Shaping a nanobody against a Microvirga response regulator

A phenylalanine, with its flat, water-avoiding ring, sits on a helix of the target, a response regulator from Microvirga. Nearby lie a glutamate and a loop rich in positive charge.

Target sequence: MDSTAPQGAQPTILVVETDANLRELIARTLGHAGYDAVLAPSGSGEAALDLISAADFDGLYCEVQLPGEVDGWEVGATFSFVWPDKPTVYASALAPGPPGRLRKGIFLHKPFGLDRLVTVFETSATAARARQALA

Starting nanobody: QVQLQESGGGLVQPGGSLRLSCAASGFTFSDYAYRWYRQAPGEEREFVAFIIIKYGIINYADSVKGRFTISRDNGKNTLYLQMNSLKPEDTAVYFCVAEDYDGNESWGQGTQVTVSS

This is the structural model for those sequences.
């Protein structure tokens, strides 16, 4: 059976996660839910910024605490600057800040169920489309 | 306070080129990001390109990729937009926007680009 689906039909999520096992599990879970996952090497914030400059994405999953000089807040701020209507998900084992400090993203406290991660992207995509229709 | 002044707009034939400049003056300002937007009469503002100054991270709207190039003058607070292979649909007022890390924006007054036979 040949496929007639258009290229790029699946939305692409940038994944920035330092734990290699969790990063792989996130990628598989997103894949089963119909998303392509692009993984920042080693969960590096610098690598994530390079990927943002080189490709288009439909969403971001980003751990807040990253090694190096670029943390997850800066990755997310850059992502939201580039794609203001696309969902960002921040994850951390630390207590979240007040809701108003999460610019345009949603915060998940680790540990979290991966079904919740998928639900956030699905719900955010629906909300973004509703905002565009009203604009 | 930061002031932005665009220049370099004008009338050009299809297939031609223009280079827009955006000069920043005033207090030292955030070196986080600059954007180019454009707005044709009766239309909403459209994203064109951005640069994150500290990291040199650049992106473009799909409609201008391969034709437009954003750059910065070394050692000056001047941003450029090189516009090649111009088309009538590129006709618009082009705005330079500075954004600091907290999301505050400063807009220039705009420069007219007209692409016409």
């Amino acid at each position: 059976m040949d496929s007639t689906a258009p290229q790029g039909a699946q939305p692409t999520i940038l994944v920035v996660e330092t734990d290699a096992n969790l990063r792989e599990l996130i990628a598989r879970t997103l894949g089963h839910a119909g998303y392509d996952a692009v993984l920042a090497p080693s969960g590096s914030g610098e690598a994530a910024l390079d990927l943002i400059s080189a490709a288009d994405f439909d969403g971001l999953y980003c751990e807040v605490q990253l090694p190096g000089e670029v943390d997850g807040w800066e990755v997310g701020a850059t992502f939201s600057f580039v794609w203001p209507d696309k969902p960002t998900v921040y994850a951390s084992a630390l207590a979240p800040g007040p809701p108003g400090r999460l610019r345009k993203g949603i915060f998940l406290h680790k540990p979290f169920g991966l079904d919740r991660l998928v639900t956030v992207f699905e719900t955010s995509a629906t909300a973004a489309r509703a905002r565009q229709a009203l604009a | 306070q930061v002031q932005l002044q665009e220049s370099g707009g004008g009338l050009v034939q299809p297939g031609g080129s223009l280079r827009l400049s955006c000069a920043a003056s005033g207090f030292t300002f955030s070196d986080y990001a600059y954007r180019w937007y454009r707005q044709a009469p009766g239309e909403e503002r459209e994203f064109v390109a951005f640069i994150i100054i500290k990291y040199g991270i650049i992106n473009y709207a799909d409609s201008v990729k391969g034709r437009f190039t954003i750059s910065r003058d070394n050692g000056k607070n001047t941003l450029y937009l090189q516009m090649n292979s111009l088309k009538p649909e590129d006709t618009a007022v082009y705005f330079c926007v500075a954004e600091d890390y907290d999301g505050n924006e400063s807009w220039g007054q705009g420069t007219q680009v007209t692409v016409s036979s």

Residues are numbered sequentially along each chain, not by an antibody scheme. All structures and binding effects here came from computation rather than measurement.

The first round tried Ala33→Met in the binder's CDR1, and predicted binding improved greatly. The starting nanobody had no reliable placement, whereas this one settled with Met33 against the target's Phe81. The longer, flexible side chain probably reached a ring that alanine could not. This became the working design.

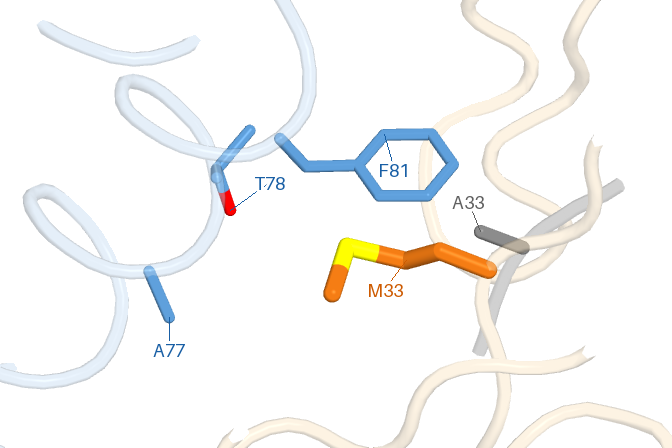
Ala33→Met near the target's Ala77, Thr78 and Phe81, with the old side chain gray, the new one orange and target residues blue. Only one of the repeated predictions is pictured each time, with dashes for its possible hydrogen bonds; the text goes by what most predictions agree on, which may be fewer bonds.

Introducing Glu99→Ile in CDR3 brought a decline in predicted binding. Both side chains lay against the target's Phe81, so contacts did not explain the loss, though glutamate's charge may have suited the basic loop nearby. Glu99 stayed.

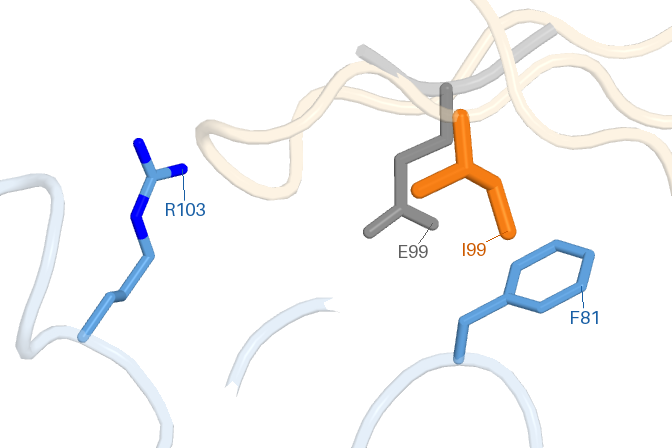
Glu99→Ile beside the target's Phe81 and Arg103.

Under Tyr55→Trp in CDR2, the modelled interface became far weaker. Tyrosine had touched the target's Leu49 and hydrogen-bonded to its Glu74. With tryptophan, perhaps too bulky here, the binder found no dependable position, and the mutation was dropped.

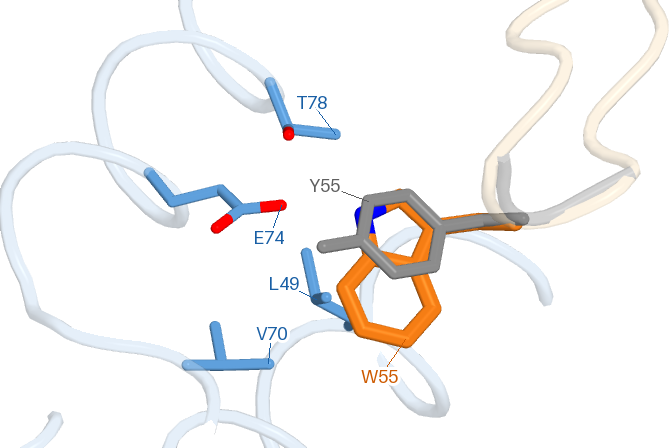
Tyr55→Trp, overlaid on the earlier pose, near the target's Leu49, Val70, Glu74 and Thr78.

With Met33→Ile + Ile52→Val + Asn104→Asp, the binder was expected to bind far worse. Met33 and CDR2's Ile52 had both pressed on the target's Phe81, while CDR3's Asn104 had no steady partner. Shortening two of the ring's neighbors may explain why the placement became uncertain. None was kept.

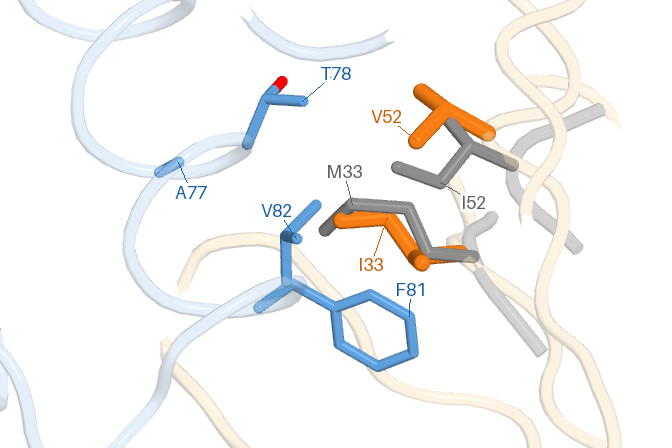
Met33→Ile and Ile52→Val near the target's Ala77, Thr78, Phe81 and Val82.

Phe50→Leu + Gly103→Gln seemed, in the prediction, to help binding. In CDR2, leucine kept contact with the target's Phe81 but, in this model, not Val82. In CDR3, glycine had only grazed the target's Arg103, whereas glutamine rested on its Lys104 and hydrogen-bonded to that residue's backbone. The new bond was a plausible benefit, although the two mutations were never separated. Both entered the working design.

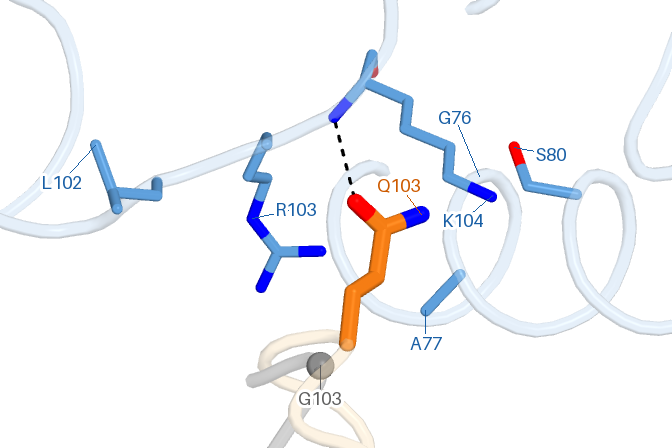
Gly103→Gln near the target's Ser80, Leu102, Arg103 and Lys104.

Introducing Lys54→Glu + Ile57→Val + Asp102→Tyr gave a steep fall in computed binding, with no trustworthy pose. In CDR2, Lys54 had formed a salt bridge with the target's Glu74, and Ile57 had touched its Ser53. CDR3's Asp102 had paired with the target's Arg101 and Arg103. Reversing one charge and erasing another probably spoiled this complementarity, and the set was discarded.

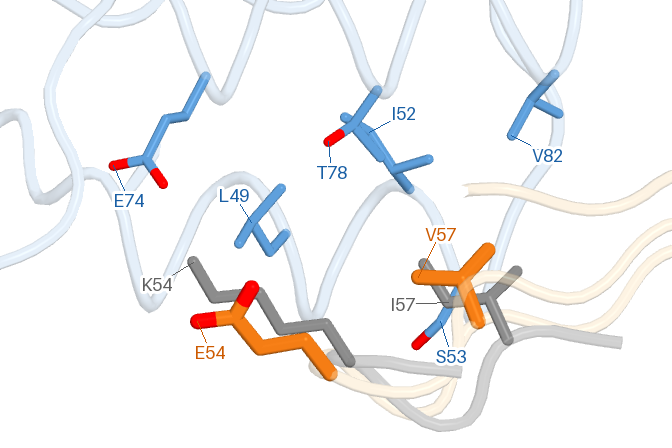
Lys54→Glu and Ile57→Val near the target's Leu49, Ser53, Glu74 and Thr78.

Under Tyr34→Trp + Leu50→Tyr + Tyr101→Phe, the predicted interface weakened. CDR1's position 34 still only brushed the target's Phe81, and Tyr50 reached both Phe81 and Val82. CDR3's Phe101 kept tyrosine's packing on the target's Glu74 and Ala77, but the backbone hydrogen bond to its Arg103 disappeared. That loss may have mattered, though no mutation could be singled out. The working design stood.

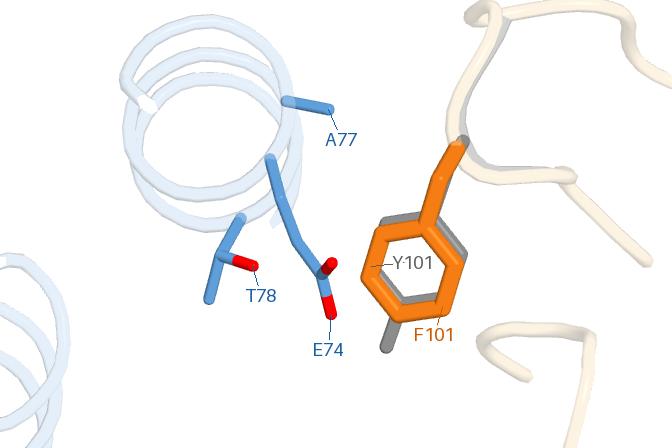
Tyr101→Phe beside the target's Glu74, Ala77 and Thr78.

With Arg35→Phe + Asn59→Lys + Tyr101→Thr, the binder was predicted to bind much less well and could not be placed with confidence. CDR1's Arg35 had both leaned on the target's Phe81 and hydrogen-bonded to its backbone, a bond phenylalanine's side chain cannot make. Threonine lacked Tyr101's broad packing face, while CDR2's Asn59 had scarcely met the target's Val82. The first two losses were the likelier causes, and all three mutations were rejected.

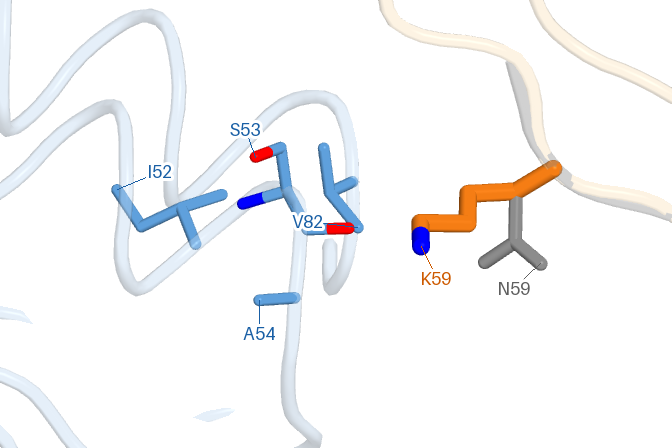
Asn59→Lys, overlaid on the earlier pose, near the target's Ile52, Ser53, Ala54 and Val82.

Met33→Phe + Arg35→Glu + Tyr55→Arg appeared to hurt modelled binding badly, leaving no credible pose. The mutations replaced two partners of the target's Phe81 along with the tyrosine that met its Leu49 and Glu74. Glutamate could not donate Arg35's hydrogen bond, but the blame could not be divided. The original residues remained.

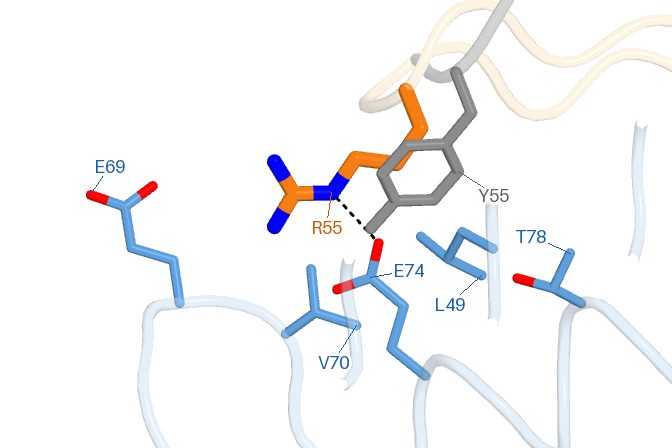
Tyr55→Arg near the target's Leu49, Glu69, Val70, Glu74 and Thr78.

Introducing Tyr34→Asp + Tyr55→Arg lowered predicted binding. Arg55 still touched the target's Leu49 and gained a salt bridge to Glu74, but lost tyrosine's packing against that glutamate. Position 34 remained marginal to the target's Phe81. A new charge pair was no guarantee of improvement, and neither mutation was kept.

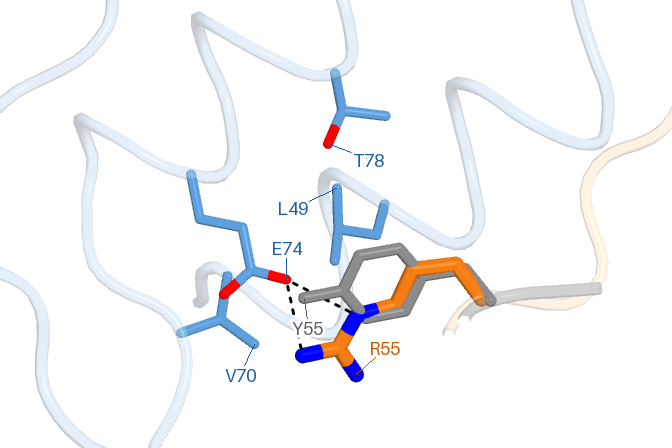
Tyr55→Arg beside the target's Leu49, Val70, Glu74 and Thr78.

Under Tyr32→Arg + Ile52→Val + Asn104→Asp, the computed interface grew stronger. Val52 met the target's Thr78 as well as Phe81, and the binder's Gln103 shifted its packing from the target's Lys104 to Arg103. Binder positions 32, in CDR1, and 104 had no steady contacts before or after, so the source of the gain was unclear. All three joined the working design. Two had appeared in round four, which cast suspicion on Met33→Ile there, although the background differed.

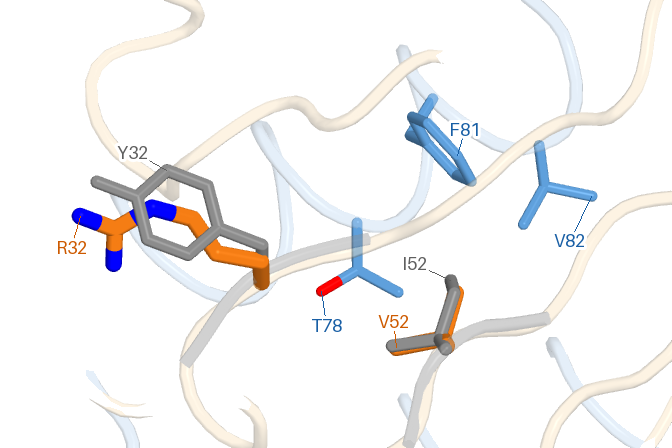
Ile52→Val and Tyr32→Arg, with the target's Thr78, Phe81 and Val82.

With Tyr34→Trp + Tyr55→Arg, the binder was expected to bind far worse. Arg55 again traded packing and a hydrogen bond for a salt bridge to the target's Glu74, and the binder's Gln103 slipped off the target's Arg103. Trp34 hardly reached the target, so any harm it did was presumably indirect. The pair was set aside.

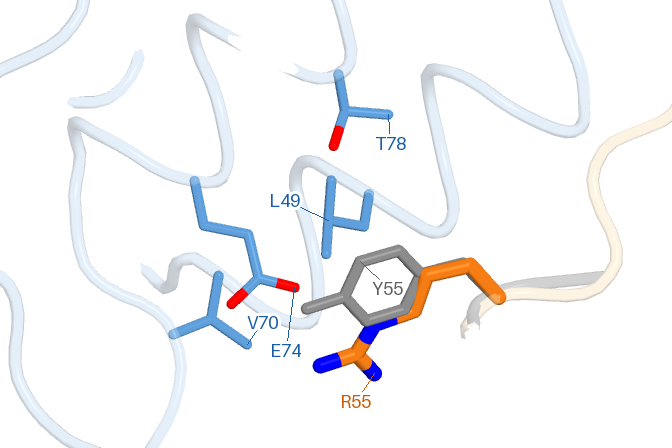
Tyr55→Arg among the target's Leu49, Val70, Glu74 and Thr78.

Tyr34→Arg + Asn59→Asp + Glu99→Met looked very damaging to predicted binding, and no reliable placement emerged. Of the old binder residues, only Glu99 had made substantial contact, against the target's Phe81. Losing its negative charge may have hurt again, but the other mutations could have contributed. None was carried forward.

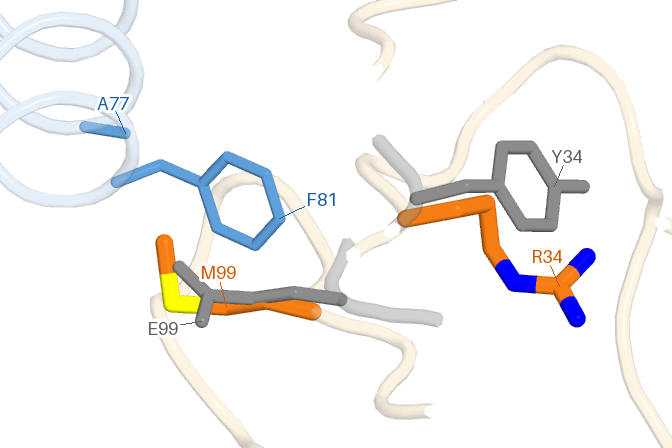
Glu99→Met and Tyr34→Arg, with the target's Ala77 and Phe81.

Introducing Tyr55→Phe produced essentially no shift in computed binding. The ring kept the target's Leu49 and gained Val70 while losing Glu74. The binder's Tyr101 and Gln103 also lost packing on the target's Glu74 and Arg103, respectively. Beside the tryptophan and arginine results, this suggested that a ring of this size mattered more than its hydroxyl. The working design kept tyrosine.

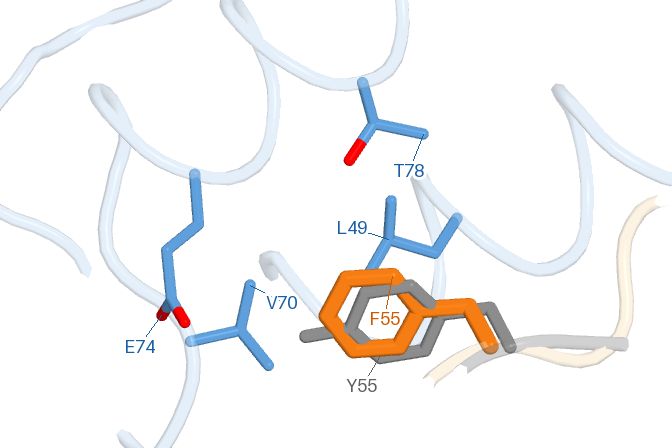
Tyr55→Phe near the target's Leu49, Val70, Glu74 and Thr78.

Under Val52→Leu + Tyr55→Phe, the modelled interface became much weaker. Since Phe55 alone had been neutral, leucine was implicated, at least in this pairing. It touched the target's Thr78 and Phe81 just as valine had, but Phe55 no longer reached the target's Val70. Valine and isoleucine both branch next to the backbone, and that shape may have fitted better. Val52 and Tyr55 stayed.

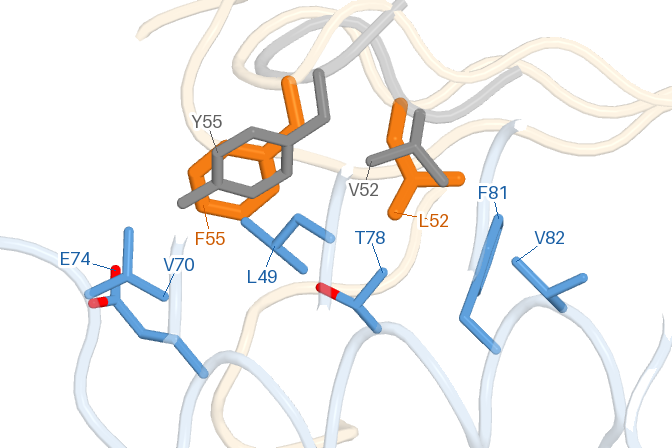
Val52→Leu and Tyr55→Phe near the target's Leu49, Val70, Glu74, Thr78 and Phe81.

With Glu99→Arg, the binder was predicted to bind worse. Arginine still lay on the target's Phe81 but brought positive charge close to its Lys104, and the binder's Leu50 lost contact with Phe81. Repulsion was a likely cause, consistent with the poorer showing of every variant lacking this glutamate. Glu99 was retained.

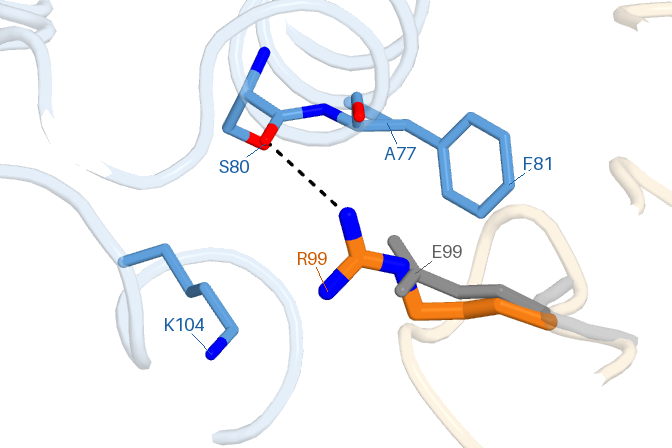
Glu99→Arg near the target's Ala77, Ser80, Phe81 and Lys104.

The best design overall came from round eleven and carried Tyr32→Arg + Ala33→Met + Phe50→Leu + Ile52→Val + Gly103→Gln + Asn104→Asp. It had a confidently modelled interface and far better predicted binding than the start.

Final nanobody: QVQLQESGGGLVQPGGSLRLSCAASGFTFSDRMYRWYRQAPGEEREFVALIVIKYGIINYADSVKGRFTISRDNGKNTLYLQMNSLKPEDTAVYFCVAEDYDQDESWGQGTQVTVSS

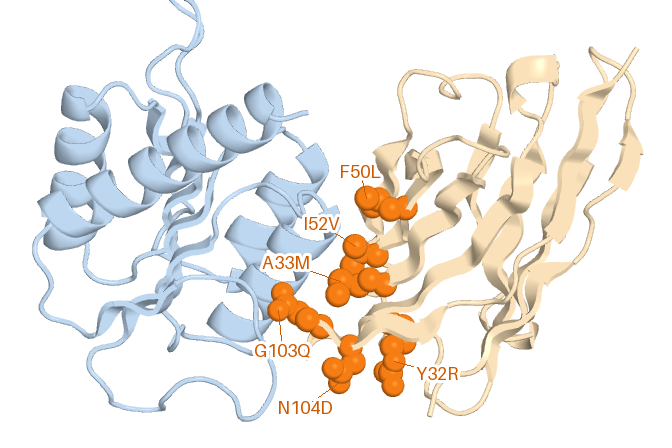
The final complex, with the target pale blue, the binder pale orange and side chains that differ from the start as orange spheres.

The predictions favored a binder that surrounded the target's Phe81 with flexible Met33, aliphatic Leu50, compact Val52, acidic Glu99 and an Arg35 that also bonded to the backbone. Toward the target's Glu74 and Leu49, they favored positive Lys54 and a single aromatic ring at binder position 55, with Tyr101 also packing on Glu74. The target's basic loop was met by Asp102 for charge pairing and by Gln103 and Tyr101 for backbone hydrogen bonds, though several of these preferences rested on combined mutations. The predictions argued against tryptophan or arginine at binder position 55, leucine at 52, replacing Glu99 and, less directly, replacing Tyr34 or disturbing the existing salt bridges.